The target is an archaeal DNA polymerase beta subunit, or one domain of it: MIELARSWVSSLGFEVSAFLVGSYARGDFNLWSDVDIVLVSDVFSGNPLKRLENLDPPPGFQVIPLTVSEFRRLVEKRNPLAMEALEHGVVLRDDLRIRGGV

The starting antibody Fv, with heavy (HC) and light (LC) chains each numbered sequentially, is: VH: QVQLVQSGAEVKKPGASVKVSCKASGYTRTLYTINWMRQAPGQGLEWMGWILEINGATKYADKFQGRVTFTLDTSISTAYMELSRLRSDDTAVYYCARVEGKDLAFDYWGQGTLVTVSS VL: DVVMTQSPLSLPVTLGQPASISCRSSQSLVNGNGDNMLHWYLQKPGQSPQLLIYKVSNRFSGVPDRFSGSGSGTDFTLKISRVEAEDVGVYYCMQSVQSPRTFGQGTKLEIK

Predicted structure:
Amino acid sequence: MIELARSWVSSLGFEVSAFLVGSYARGDFNLWSDVDIVLVSDVFSGNPLKRLENLDPPPGFQVIPLTVSEFRRLVEKRNPLAMEALEHGVVLRDDLRIRGGV
Amino acid sequence: QVQLVQSGAEVKKPGASVKVSCKASGYTRTLYTINWMRQAPGQGLEWMGWILEINGATKYADKFQGRVTFTLDTSISTAYMELSRLRSDDTAVYYCARVEGKDLAFDYWGQGTLVTVSS
Amino acid sequence: DVVMTQSPLSLPVTLGQPASISCRSSQSLVNGNGDNMLHWYLQKPGQSPQLLIYKVSNRFSGVPDRFSGSGSGTDFTLKISRVEAEDVGVYYCMQSVQSPRTFGQGTKLEIK
Repeated sequence: MIELARSWVSSLGFEVSAFLVGSYARGDFNLWSDVDIVLVSDVFSGNPLKRLENLDPPPGFQVIPLTVSEFRRLVEKRNPLAMEALEHGVVLRDDLRIRGGV
Repeated sequence: QVQLVQSGAEVKKPGASVKVSCKASGYTRTLYTINWMRQAPGQGLEWMGWILEINGATKYADKFQGRVTFTLDTSISTAYMELSRLRSDDTAVYYCARVEGKDLAFDYWGQGTLVTVSS
Repeated sequence: DVVMTQSPLSLPVTLGQPASISCRSSQSLVNGNGDNMLHWYLQKPGQSPQLLIYKVSNRFSGVPDRFSGSGSGTDFTLKISRVEAEDVGVYYCMQSVQSPRTFGQGTKLEIK
């Protein structure tokens, strides 16, 4: 499960930081929610649908594509998803040093 | 068997534009970036930016922002670099190269395209 | 921008002898994965650059084992244990820890 997400994230040929978040990532199986990948990169522009166009993540994952500045703003506002990515999520890839400092 | 084949040499006058092509073959993964570098005669290598093969997202080096445009024609697996308002110091060999995954190294390079800008 | 500084810039070597090329960066090349994002390329006379070593010490496919890389942080070394005639060319280090990608000035290896 985590290795499927890690394999996909590892195939991306640009700088990216990626974190597995949500109930599955924390081992909390009381929620049958989607498993989320928070994907942070300056490759992204425009609306979220355009960001993910043709990236084709593995089935069963929801990808949440954020720019670096968007991620920083969500952290400033203590958004639960961003805080989980920063503090508790499984690190899949961290080219941008998000966990090493925001 | 990965190959990047570039278009032929060009001679241009100052103020013109040039468009160099880079045709990719031997792989089907579309999440790679095509990166562009140049090398002036007797000089080192300079990175110009990249284009993501699947959706055309781009990153340009600040030095070239506003003069360079990367585009794709996915139907023929070809990336393009267009440099406008050419100057004599744009005379260089231009290279495309592929980045494979998270190693972010240029694993395969095109053969290079000489662009000569002279009056 | 990350400044990459190579030494020496010119490296004459006797066939069969070892060679060593230094590359220093103006800041750490360690990314959030713990990888040192430093790569070595060889440009043989009249050819495009070719990847030799990625992430400090990993030889690319087809690269002879006489090439090895080492280092971490800001200081890196490429070594050739026994120089052969086909090793002639210009060696570049390059960082991919951040944009823009930047290269060292190059080290021209020649047989004396």

All structures and binding outcomes here are computed predictions, and none has been measured.

Does HC Gly101→Tyr, at a glycine that grazes target residues Ser10 to Gly13 and Arg93, bring stronger binding than the starting design, our first reference?

No, predicted binding weakens sharply. The mutant cannot be placed reliably on the target, perhaps because this part of CDR-H3 has no room for a ring.

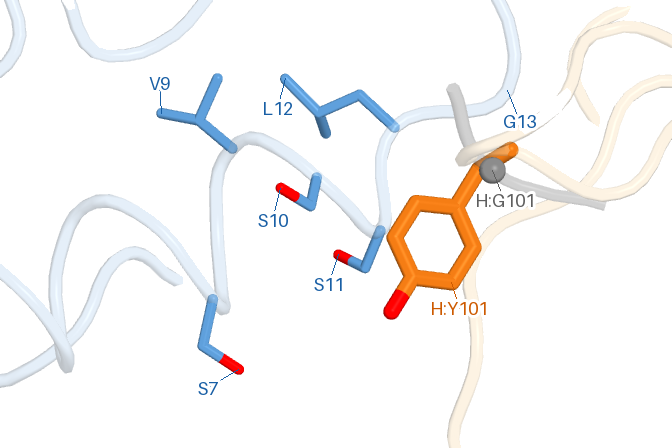
HC Gly101→Tyr is laid onto the earlier pose, with the old residue gray, the new one orange, and target Ser7 and Val9 to Gly13 blue. In every panel, a dashed line is a polar contact in that particular model; the text counts only contacts that most of the models share.

LC Asn33 hydrogen-bonds to target Asp95 and the Asp94 backbone, while LC Val97 brushes Asp95. Should I expect LC Asn33→Asp with LC Val97→Ile to leave binding intact, or change it?

Expect it to stay about intact, so the reference stands. LC Asp33 keeps the backbone bond but brings like charge near target Asp95. LC Ile97 and LC Gln98 engage target Arg97, possibly offsetting that repulsion.

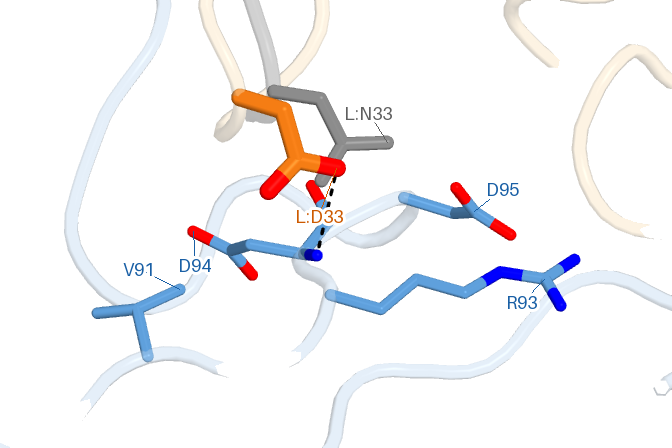
LC Asn33→Asp is shown beside target Arg93, Asp94 and Asp95.

HC Thr33 hydrogen-bonds to the target's Gly13 backbone, and LC Ser99 to its Glu15. Would HC Thr33→Gly with LC Ser99→Thr strengthen the grip?

Yes, predicted binding improves, and this mutant becomes the reference. Both bonds disappear, but HC Leu52 now meets target Val43, and HC Ile54 gains packing against target Phe14 and a backbone hydrogen bond to Asn54. A better seated CDR-H2 may explain the gain, though neither mutation can be credited alone.

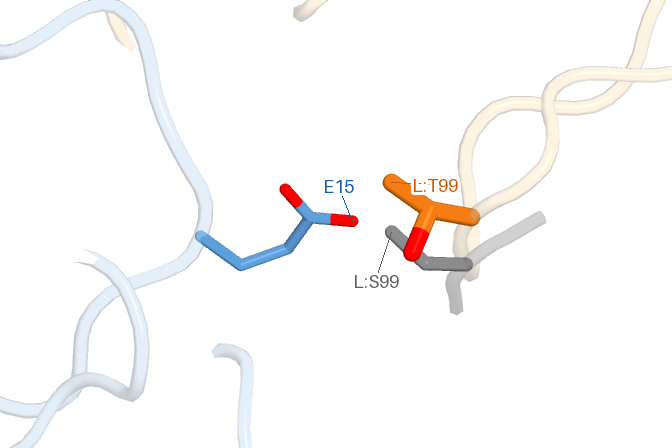
LC Ser99→Thr is shown beside target Glu15.

What would you expect from LC Arg101→Tyr, which replaces an arginine salt-bridged to target Glu15?

Expect weaker binding, likely. The uncharged tyrosine only skims Glu15, and HC Leu104 stops packing against that glutamate too. Losing the charge pair probably contributes.

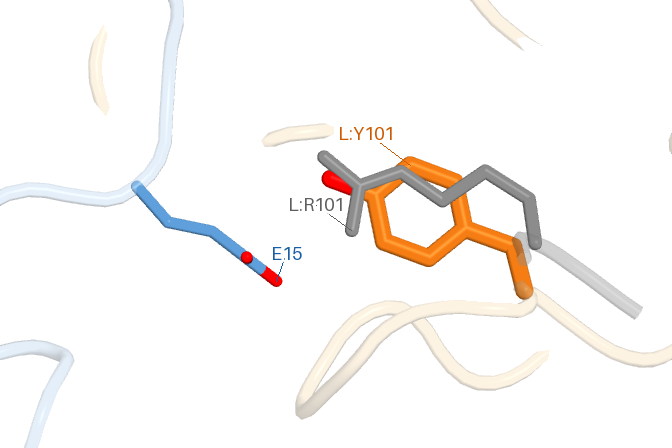
LC Arg101→Tyr is shown beside target Glu15.

LC Asn33 bonds to target Asp94 and Asp95, whereas LC Met37 has no lasting contact. Does LC Asn33→Asp with LC Met37→Leu bring stronger binding than the reference?

No, modelled binding is much weaker. The pose shifts, LC Asp33 again sits near the negative Asp95, and LC Leu37 stays off the target. Repulsion may contribute, but the same aspartate was tolerated in another combination, so it cannot explain the whole drop.

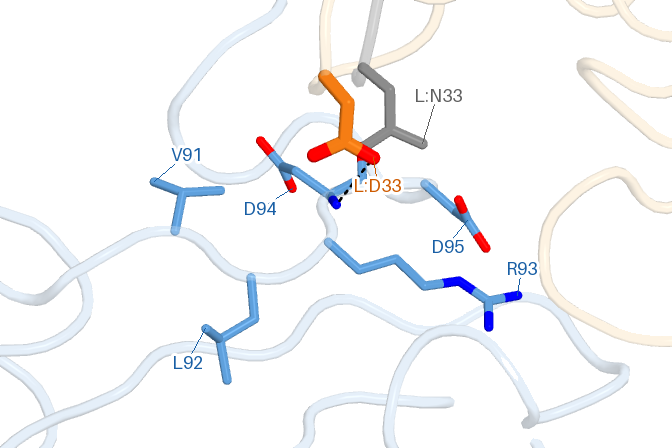
LC Asn33→Asp is shown with target Val91 to Asp95.

Should I expect LC Gly32→Ala, where the glycine shares a backbone hydrogen bond with target Asp94, to leave binding intact or change it?

Change it, much for the worse, the prediction says. No dependable pose emerges. The added methyl group may disturb how this loop meets the target backbone, though there are no contacts to confirm that.

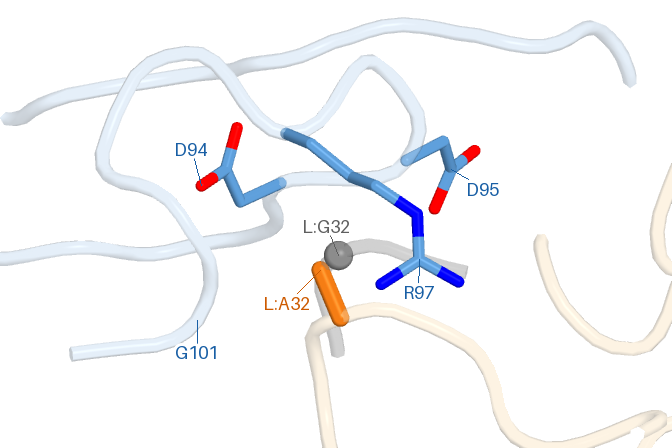
LC Gly32→Ala is shown with target Asp94, Asp95 and Arg97.

Would HC Tyr32→Gly, removing a ring with no stable target contact, tighten the grip?

Yes, computed binding strengthens, and the mutation joins the reference. The glycine lightly touches target Gly13, HC Leu31 regains a backbone bond to that residue, and HC Asn55 bonds to the target's Val43 backbone. The benefit seems indirect, with a smaller, more flexible residue letting its neighbours settle.

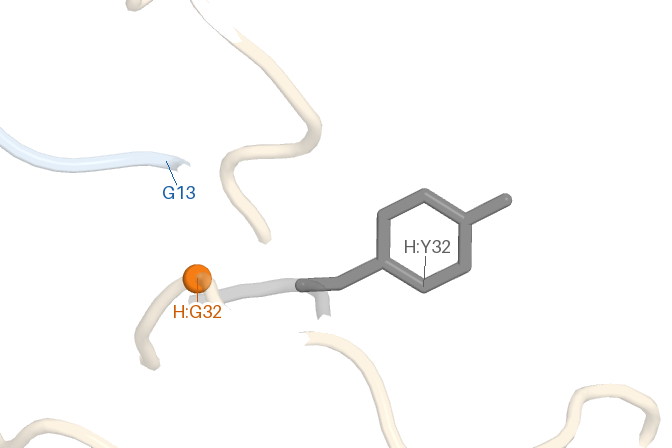
HC Tyr32→Gly is shown beside target Gly13.

What would you expect from LC Thr99→Arg, given that the threonine hardly reaches target Glu15?

Expect roughly unchanged binding, and the reference keeps its threonine. The arginine forms salt bridges with target Glu15 and Asp42, but these may only repay the cost of shedding water and immobilising a long side chain.

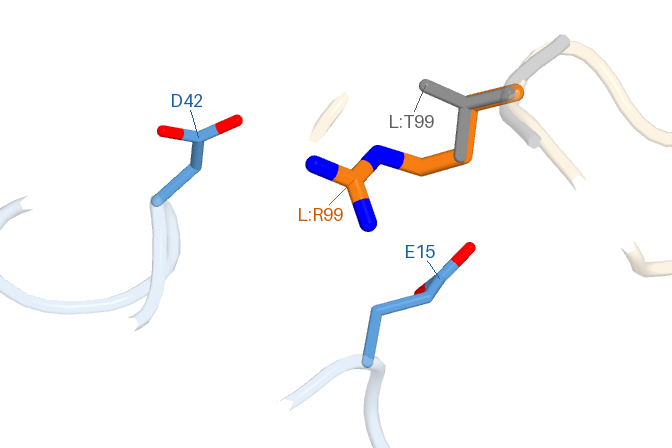
LC Thr99→Arg is shown with target Glu15 and Asp42.

HC Gly33 grazes target Gly13, and LC Asn33 bonds to target Asp94 and Asp95. Does HC Gly33→Asp with LC Asn33→Asp improve on the reference?

No, predicted binding falls steeply. HC Asp33 only brushes target Gly13 and Phe14, the pose moves, and HC Leu31 loses its hold on target Leu12 and Gly13. An acid beside that largely nonpolar patch may be costly, as may LC Asp33 near target Asp95, but their effects cannot be separated.

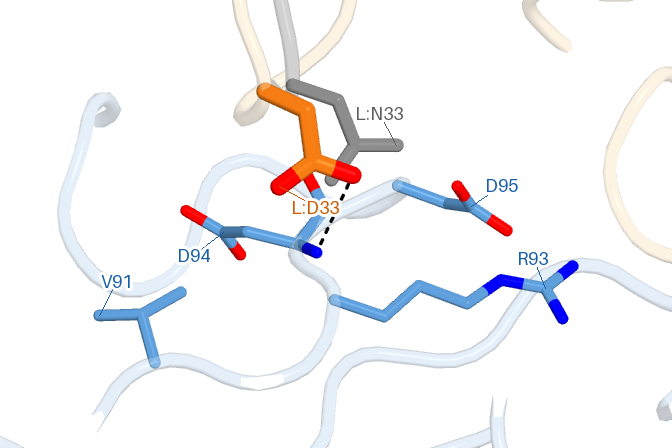
LC Asn33→Asp is shown with target Val91 and Arg93 to Asp95.

Should I expect LC Asn33→Glu, at that same partner of target Asp94 and Asp95, together with LC Gln98→His, at a residue skimming target Glu15, to preserve binding or change it?

Expect a change for the worse. LC Glu33 lies against target Arg93 and Asp94 but loses the asparagine's hydrogen bonds and puts negative charge near Asp95. LC His98 merely grazes target Arg97. Some HC contacts also lapse, so the cause may be spread across the interface.

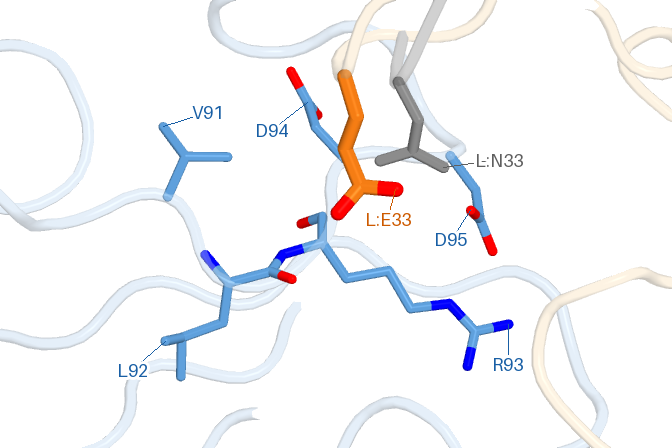
LC Asn33→Glu is shown with target Val91 to Asp95.

Would LC Arg101→Lys, at the salt bridge to target Glu15, strengthen the grip?

No, the modelled grip weakens. Lysine keeps the bridge, so the contacts do not explain the loss. Arginine's flat, forked tip may suit the carboxylate better than a lone amino group.

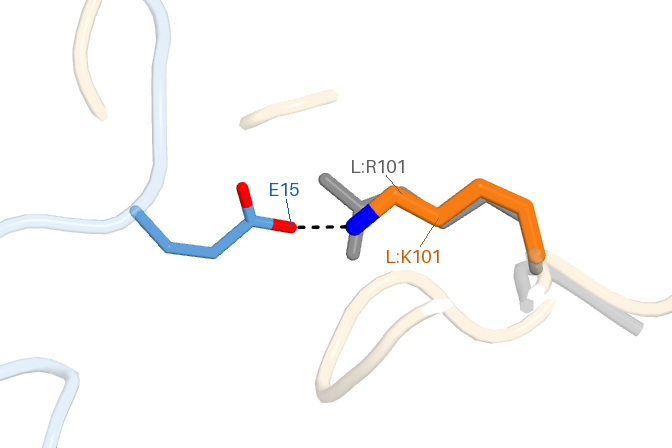
LC Arg101→Lys is shown beside target Glu15.

What would you expect if LC Arg101→Ser replaced that same partner of target Glu15?

Expect weaker binding, probably. Serine makes no lasting contact, apparently being too short as well as uncharged. A new bond from HC Arg29 to the target's Asn54 backbone does not compensate.

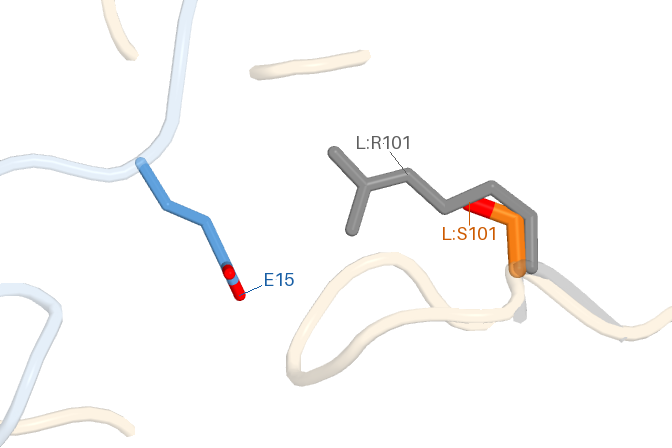
LC Arg101→Ser is shown beside target Glu15.

LC Asn31 rests against target Asp95, and LC Gly32 pairs with the Asp94 backbone. Does LC Asn31→Ser with LC Gly32→Tyr bring stronger binding?

No, predicted binding about matches the reference, which is retained. LC Tyr32 lies against target Arg93 and Asp94, LC Ser31 brushes target Asp95 and Arg97, and LC Asn33 loses its hydrogen bonds. Ring packing may substitute for those bonds, something alanine at LC position 32 could hardly offer.

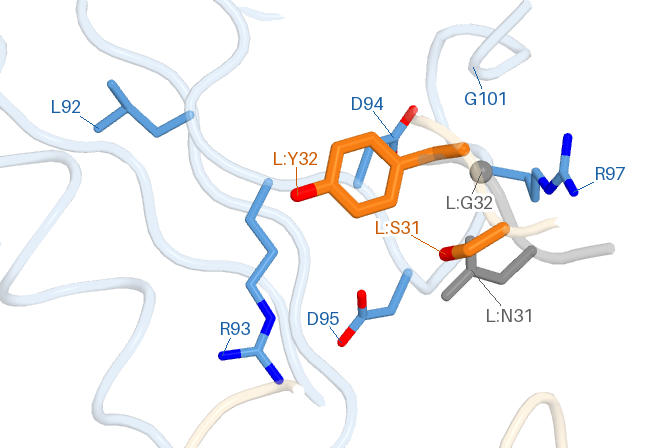
LC Asn31→Ser and LC Gly32→Tyr are shown with target Leu92 to Asp95 and Arg97.

Should I expect HC Asn55→Tyr, where the asparagine bonds to the target's Val43 backbone, to leave binding intact or change it?

Change it, for the better in the model, making this the new reference. The tyrosine bonds to the backbones of target Val43 and Ser45 and nestles against Phe44, Lys50, Arg51 and Glu53 on the target. HC Glu53 gains a backbone bond to target Asn54, although HC Leu31 loses its own to Gly13. The ring probably helps by covering surface beyond asparagine's reach.

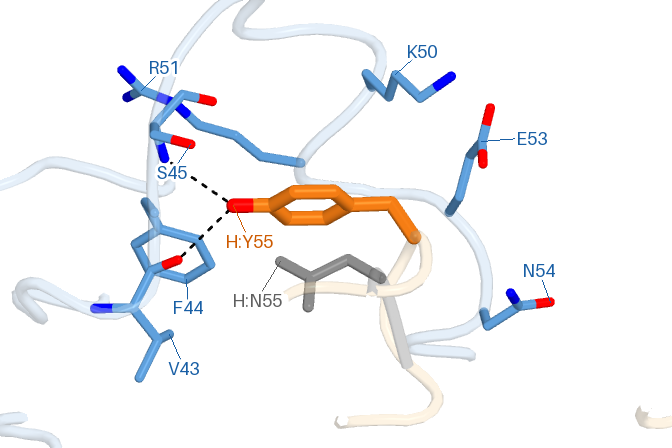
HC Asn55→Tyr is shown with target Val43 to Ser45, Lys50, Arg51, Glu53 and Asn54.

HC Arg29 forms a salt bridge with target Asp56, and HC Leu104 sits against target Gly13, Phe14 and Glu15. Would HC Arg29→Asn with HC Leu104→Trp strengthen the grip?

No, the predicted grip is far weaker. HC Asn29 loses touch with the target, while HC Trp104 still meets Phe14 and Glu15 in a shifted pose. HC Tyr55 gains contacts, but HC Leu31, Trp50 and Leu52 lose hydrophobic packing. The missing bridge, the bulkier ring or both could be responsible.

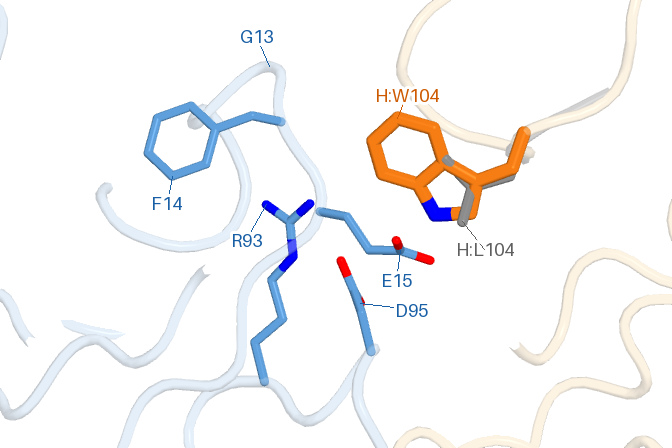
HC Leu104→Trp is shown with target Gly13 to Glu15, Arg93 and Asp95, with the old binder laid onto the new pose.

Which design comes out best?

It carries HC Tyr32→Gly, HC Thr33→Gly, HC Asn55→Tyr and LC Ser99→Thr, and is predicted to bind far better than the start, with moderate confidence in its interface. Its sequence is: VH: QVQLVQSGAEVKKPGASVKVSCKASGYTRTLGGINWMRQAPGQGLEWMGWILEIYGATKYADKFQGRVTFTLDTSISTAYMELSRLRSDDTAVYYCARVEGKDLAFDYWGQGTLVTVSS VL: DVVMTQSPLSLPVTLGQPASISCRSSQSLVNGNGDNMLHWYLQKPGQSPQLLIYKVSNRFSGVPDRFSGSGSGTDFTLKISRVEAEDVGVYYCMQSVQTPRTFGQGTKLEIK

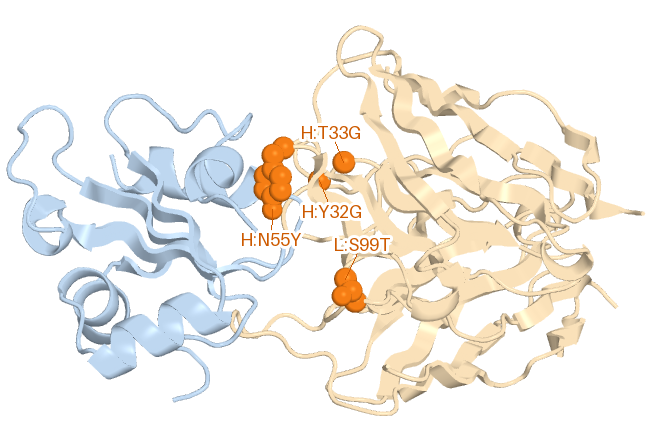
The final complex shows the target in pale blue and the binder in pale orange, with side chains that differ from the start as orange spheres.

What, then, does this target want from a binder?

The predictions favor hydrophobic side chains at HC positions 31, 50, 52, 54 and 104 over the patch formed by target Leu12, Phe14, Val43 and Leu55. They favor tyrosine at HC 55, for both packing and hydrogen bonding, and glycine over tyrosine at HC 32 and HC 101. Target Glu15 is best served by arginine at LC 101, where even lysine falls short, while HC Arg29 pairs with target Asp56. LC Gly32 and the neutral LC Asn33 supply hydrogen bonds to target Asp94 and Asp95.

The predictions argue against alanine at LC 32 and against combining HC Arg29→Asn with HC Leu104→Trp. They also suggest caution with acids at position 33 of either chain, although those appear only alongside other mutations.